# A nanobody against the PTS system mannose-specific EIIBCA component

The target was the PTS system mannose-specific EIIBCA component from the Terrabacteria group, or possibly one domain of it.

Target sequence: MEIDKILDDNLILNDLKAESKIQVLEKLSEVLKENEYISEVDGFVKDVLEREKLGVTGIGNFVAIPHGQSDYVNETTIAIGKLNKEIEWESLDNNGVRIVILFVVKNDKNFADEHLKLLSKVASNLANEDILKKLLSADSKEEIKNCFRS

Starting nanobody, numbered sequentially along the chain: EVQLVESGGGLVKPGGSLRLSCAASGFTFSYVSMAWFRQAPGKEREFVSAINSGGSTNYADSVKGRFTISRDNAKNSLYLQMNSLRAEDTAVYYCARYRGNVGRVTVSQVLYWGQGTLVTVSS

The two are predicted to dock like this:
Amino acid sequence: MEIDKILDDNLILNDLKAESKIQVLEKLSEVLKENEYISEVDGFVKDVLEREKLGVTGIGNFVAIPHGQSDYVNETTIAIGKLNKEIEWESLDNNGVRIVILFVVKNDKNFADEHLKLLSKVASNLANEDILKKLLSADSKEEIKNCFRS
Amino acid sequence: EVQLVESGGGLVKPGGSLRLSCAASGFTFSYVSMAWFRQAPGKEREFVSAINSGGSTNYADSVKGRFTISRDNAKNSLYLQMNSLRAEDTAVYYCARYRGNVGRVTVSQVLYWGQGTLVTVSS
Repeated sequence: MEIDKILDDNLILNDLKAESKIQVLEKLSEVLKENEYISEVDGFVKDVLEREKLGVTGIGNFVAIPHGQSDYVNETTIAIGKLNKEIEWESLDNNGVRIVILFVVKNDKNFADEHLKLLSKVASNLANEDILKKLLSADSKEEIKNCFRS
Repeated sequence: EVQLVESGGGLVKPGGSLRLSCAASGFTFSYVSMAWFRQAPGKEREFVSAINSGGSTNYADSVKGRFTISRDNAKNSLYLQMNSLRAEDTAVYYCARYRGNVGRVTVSQVLYWGQGTLVTVSS
């Protein structure tokens, strides 16, 4: 139940067709914009890519966790893309990725953010290899979401 | 510029059927979740049914098995097939675009409402 406050099922793309990191980020951001989580696609993607320069976001097991902390974010949330094929992505284990979990973070200096606590709980779950294996085998929005309920 | 226009309401006898339609415009219909709510005279607006962008559905217990929500993304249209209608189904029915999970849809999640279409079930 707690995960449902930070993970909107419209933001789970369980058969995402993309050839590159940029295409993944653009497609996730289009859905984010249409659901009013972000105000602008191109500016948000630019902010994510600037953060990508600061460190490797592929955490192994074909999972990447890029972050978009940005003035274009209206509400903190998570977007998940499960790709139909592996793509190149800078990763700690030097493999590609099939799962992109985009952390969408509102840039608010005065914000008391219970959503950041929920976001931190999701991030800590991704240290659990069993959850990563479940994500790789999940084929539906509900199956992907259930990986964070266990 | 978001518009939701309901149609198909009317007068029907108990046990009858109606099909409601909602024409949507001003946004990318296939990216969003849609729902039907209703409001009977003197009551608060209540959830009827929802369908997310992936086609998963949810129904209020009072309508489950009698009502079917569907969407046609090519026509930017949302539908509600209402069968085995009862007097307690009498209400104004609202098309809604909401944000959040299909399993828990409340009025606080609704971003845009249609103007409503009246359904009257009376003998």

The structures and effects that follow were computed by a prediction model, not measured, and real binding may differ.

## Around the target's D9

The first variant carried N52→H + G100→Y + R104→M, and it was predicted to impair binding severely. In the starting design, our first incumbent, the binder's N52 hydrogen-bonded to target D9, its G100 backbone bonded to target D8, and its R104 made no lasting contact. The variant had no reliable placement on the target. Bulky rings may have crowded this close approach, but no single edit could be blamed.

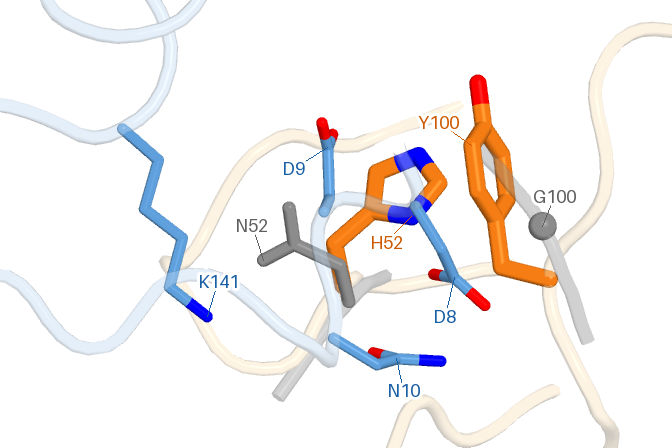
G100→Y and N52→H near target D8, D9 and N10, with old side chains in gray, new ones in orange and target residues in blue. These views use one predicted model apiece and draw its polar contacts as dashes; the description keeps to bonds found in a majority of the models.

Next came N101→R alone, with a large predicted loss of binding. The binder's asparagine had bonded to the backbone of target D4, L7 and D9, and to K145. With arginine, the complex became uncertain. You might expect a positive charge to suit those aspartates, but the bonds here went largely to their backbone, which probably called for a compact residue.

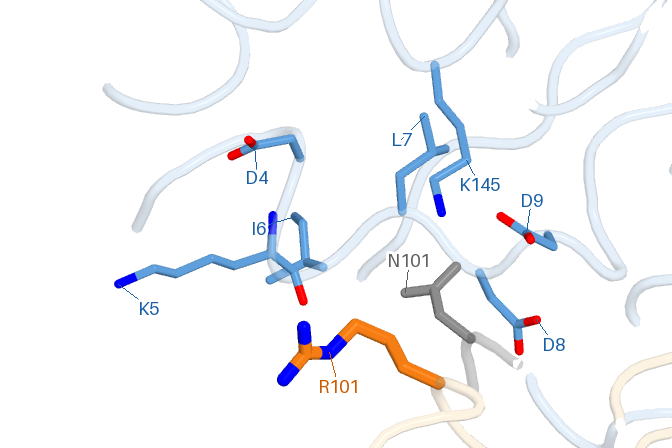
N101→R beside target D4 through D9 and K145.

## Along the target's E30 to E36

Y31→Q was predicted to impair binding. The binder's tyrosine had lain against E30, V31 and E34 on a target helix, whereas glutamine only grazed target N10, E34 and N35. Other contacts went too, including the salt bridge from binder R97 to target E36. A broad ring can cover valine and the hydrocarbon stems of glutamates, and that packing seemed to steady the wider interface.

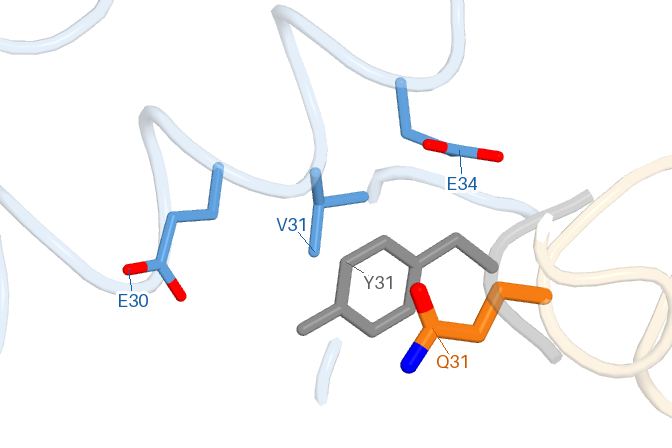
Y31→Q with target E30, V31 and E34.

With S33→E + R97→K + Y112→N, predicted binding was badly impaired. The binder's S33 had bonded to target N10, its R97 to target E34 and E36, and its Y112 to E36 as well. No dependable arrangement replaced these. A new negative charge and shorter partners for E36 may all have suited this acidic surface poorly.

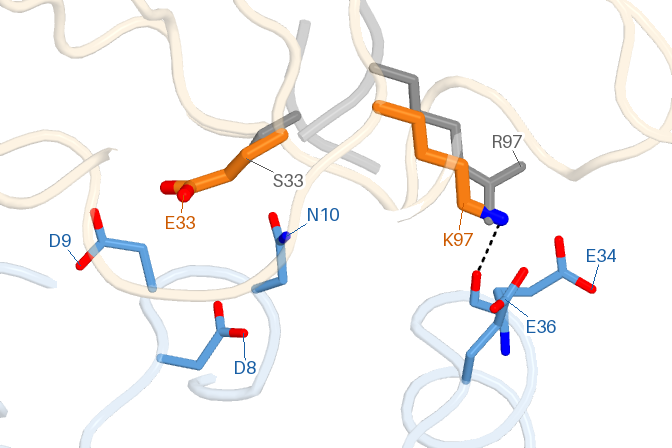
S33→E and R97→K near target N10, E34 and E36.

Y112→R, still on the starting design, was predicted to improve binding and became the incumbent. The tyrosine's hydrogen bond to target E36 gave way to a salt bridge, and binder V32 settled against target E34. Because the edit stood alone, we could credit arginine, whose reach and positive charge plausibly matched that carboxylate.

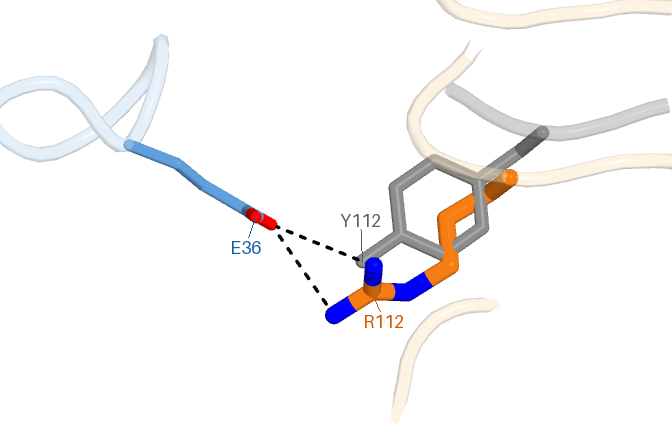
Y112→R opposite target E36.

Adding S33→G + R97→H was predicted to improve binding greatly, and both edits joined the incumbent. Binder G33 now bonded to target N10 through its backbone, where serine had used its side chain. Binder H97 gave up the salt bridge to target E36 and only brushed E34 and N35. Meanwhile, binder R99 gained packing against target N35, and binder G100 gained a backbone bond to target N10. Smaller side chains perhaps let the loops sit closer, though the two contributions could not be separated.

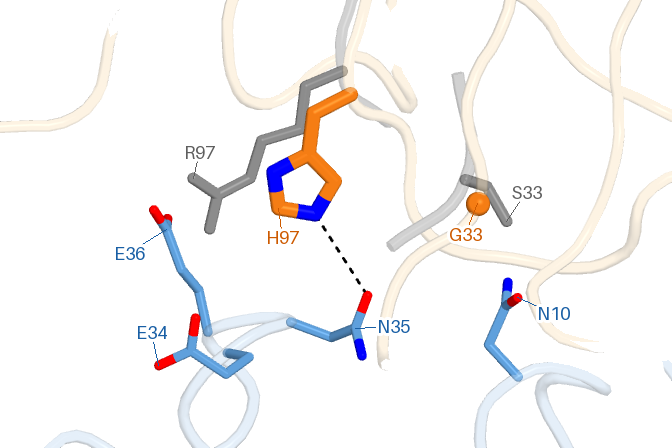
R97→H and S33→G with target N10, E34, N35 and E36.

## The loops facing the target's N10

The variant T28→L + Y31→F + G100→A was predicted to impair binding sharply. In the incumbent, binder T28 rested on target E34, binder Y31 hydrogen-bonded to target E30, and the binder's G100 backbone met target D8 and N10. The variant found no trustworthy position. Losing a hydroxyl or adding a methyl sounds mild, but either might have mattered, as might the leucine.

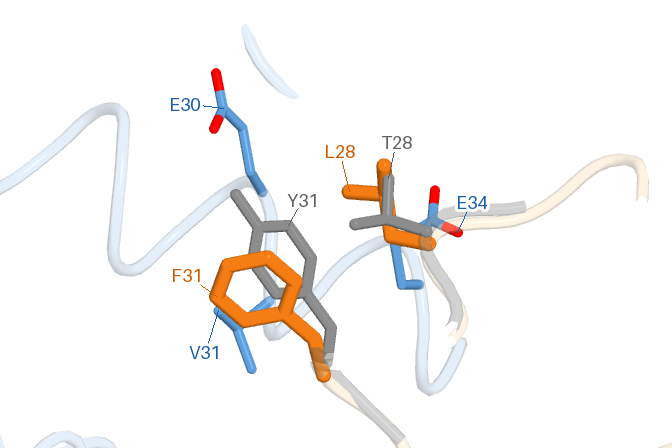
Y31→F and T28→L overlaid on the earlier design, beside target E30, V31 and E34.

For G33→Y + H97→Q + R99→F, the prediction was much weaker binding. The binder's R99 had held the backbone of target N35 and E36 and formed a salt bridge with E75, none of which a phenyl ring can do. The nanobody moved to another site, with F99 against target I59, I65 and H67, Y33 skimming target G55 and V56, and Q97 skimming target L92. That new hydrophobic contact apparently did not repay the lost polar network.

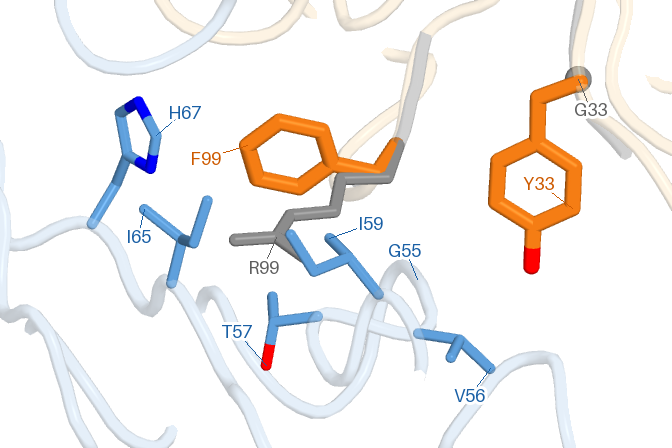
R99→F and G33→Y with the two binders overlaid, near target G55, V56, I59, I65 and H67.

G33→S + V102→P + R112→Y was predicted to impair binding heavily. Binder S33 still reached target N10, but the salt bridge to target E36 reverted to a tyrosine hydrogen bond and packing. Binder V102 had made a backbone bond to target D9, while proline, which lacks an amide hydrogen, kept no stable contact. With two earlier edits also undone, the cost could have been shared.

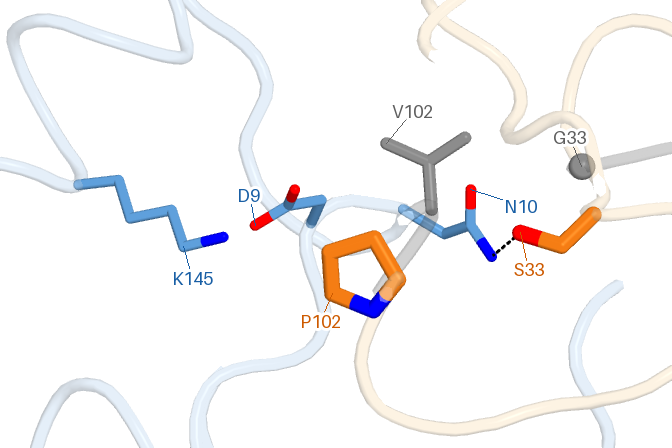
G33→S and V102→P with target D9, N10 and K145.

Predicted binding fell steeply with Y31→R + S53→A. The binder lost both its ring against the target helix and the S53 hydroxyl that had bonded to target N10 and K141, and no convincing complex emerged. Placing arginine near the target's glutamates was not enough to compensate.

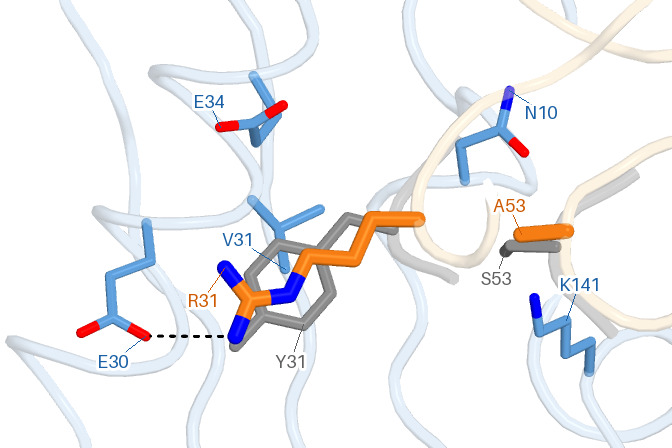
Y31→R and S53→A among target N10, E30, V31, E34 and K141.

## The middle and base of CDR3

Then came S56→D + N101→P + R104→F, which was predicted to improve binding and became the incumbent. Binder P101 traded the asparagine's hydrogen bonds for packing against target D4, K5, I6 and L7. Binder D56 only lightly met target K141, as binder F104 did target K5. The binder's R99 and V102 also gained packing, on target E75 and D9 respectively. A compact, rigid proline may have fitted where arginine had not, although it was never tested alone.

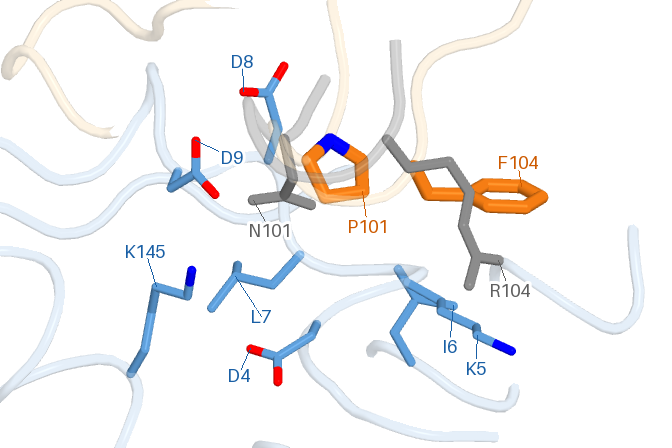
N101→P and R104→F beside target D4 through D9 and K145.

Y31→I + L111→E was predicted to impair binding markedly. Binder L111 had nestled against target N35 and E36, and binder Y31 against the helix, but the variant could not be placed with any certainty. Glutamate may have been repelled by E36, and branched isoleucine may have been a poor substitute for a flat ring.

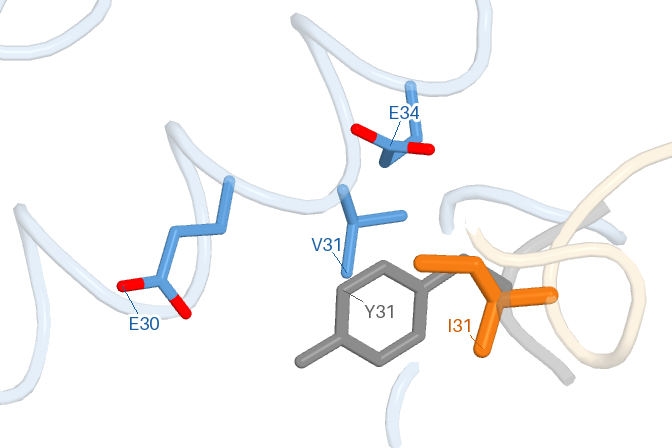
Y31→I with target E30, V31 and E34.

The combination Y31→S + P101→V + R112→Y brought a large predicted drop in binding. It removed the binder's ring on the helix, its proline against target D4 through L7, and its charged partner for target E36. No credible binding mode remained, so we learned little about valine itself.

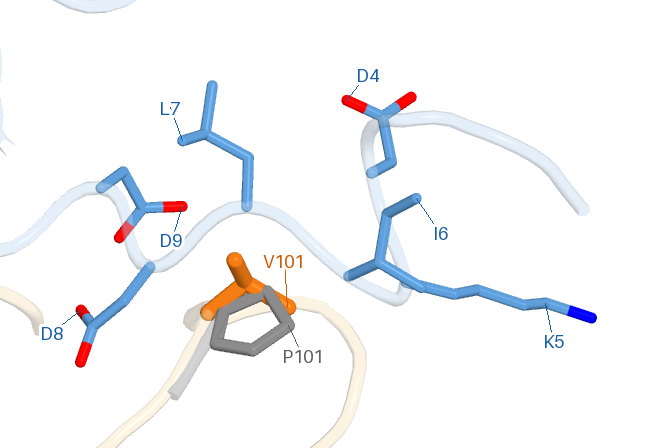
P101→V overlaid on the earlier design, beside target D4 through D9.

## From the target's E34 across to E75

F27→A was predicted to leave binding essentially unchanged, and the incumbent stayed. The binder's phenylalanine had hardly reached target E34. Alanine made closer contact with it, while neighbouring binder T28 lost its own hold there. These gains and losses seemed roughly to cancel.

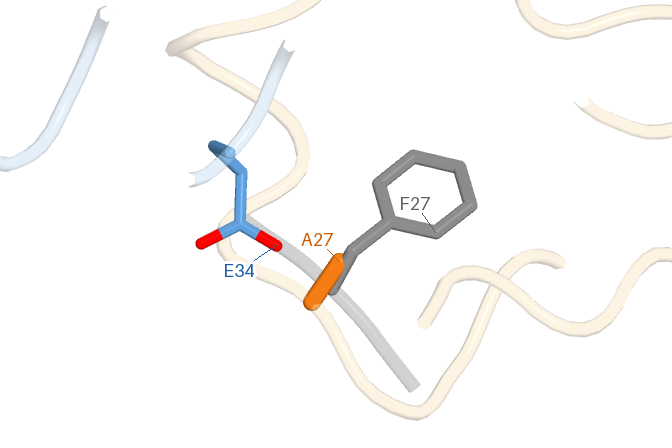
F27→A next to target E34.

R99→H, on its own, was predicted to impair binding drastically. The binder's arginine had spanned target N35, E36, Y37 and E75. With histidine the nanobody shifted, bringing that residue to target H67 and L119 and breaking the bond from binder S53 to target N10. Histidine is shorter and mostly neutral, so arginine's length and charge probably anchored the original placement.

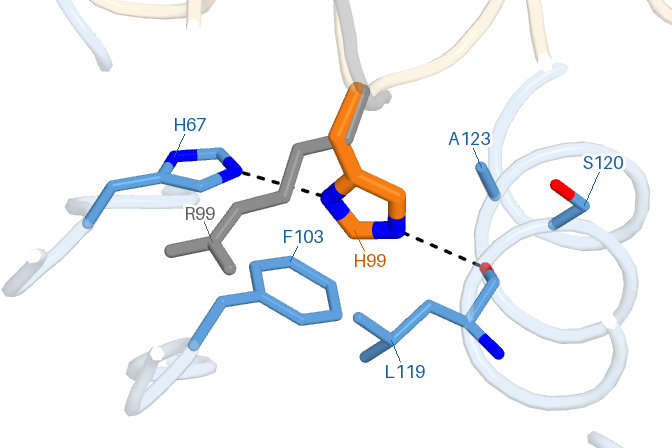
R99→H with the two binders overlaid, near target H67, F103 and L119.

With Y31→W + L111→R + R112→K, binding was predicted to be strongly impaired. Binder W31 kept the tyrosine's contacts, and binder R111 took over the salt bridge to target E36 while K112 fell out of contact. However, the binder's H97 and R99 both lost their grip on target N35, which L111 had also touched. Keeping a salt bridge apparently did not make up for disturbing its surroundings.

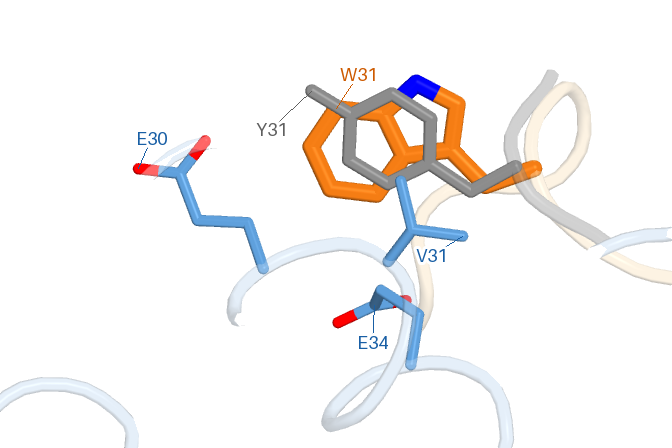
Y31→W with target E30, V31 and E34.

N52→F + G100→K was predicted to impair binding severely. Binder N52 had bonded to target D9, and the binder's G100 backbone to target D8 and N10, whereas the variant's position was unresolved. Phenylalanine could not supply the asparagine's bond, and lysine may have lacked room.

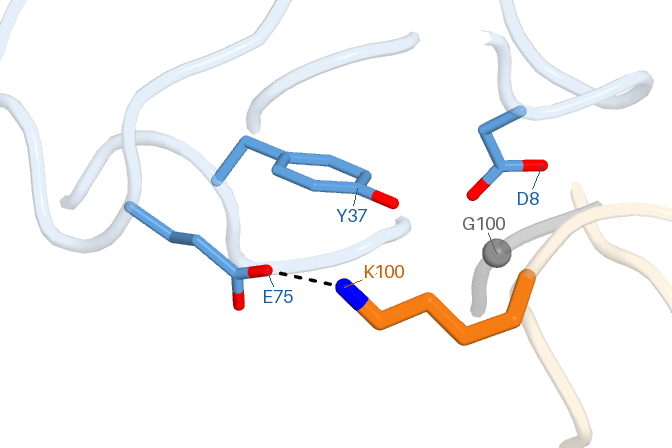
G100→K near target D8, Y37 and E75.

## The whole interface

The best design carried S33→G + S56→D + R97→H + N101→P + R104→F + Y112→R. It was predicted to bind far better than the start, through a confidently modelled interface.

Its sequence: EVQLVESGGGLVKPGGSLRLSCAASGFTFSYVGMAWFRQAPGKEREFVSAINSGGDTNYADSVKGRFTISRDNAKNSLYLQMNSLRAEDTAVYYCAHYRGPVGFVTVSQVLRWGQGTLVTVSS

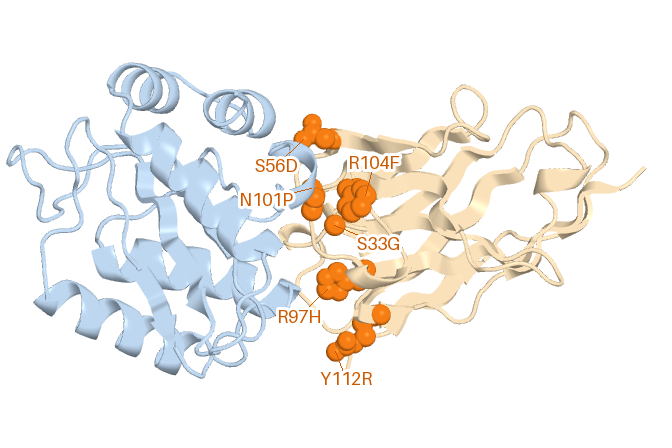
The final complex, with the target in pale blue, the binder in pale orange and side chains that differ from the start as orange spheres.

So what did this target want? The predictions favored long, positive side chains at two binder positions, R99 for target E75 and the nearby backbone, and R112 for target E36. They also favored a broad ring, binder Y31, on the target helix. Single edits supported each of these.

Evidence from combined edits and contacts was less direct. It favored glycine at binder positions 33 and 100, a compact proline at 101, and a backbone able to hydrogen-bond at 102, all facing the target's D4 to N10. It also favored the binder's small polar N52 and S53 against target D9 and N10, and its H97 and hydrophobic L111 beside target N35.

The predictions argued against crowding the close-fitting loops, trading the two arginines for shorter or neutral residues, and adding positive charge simply because the target surface was acidic.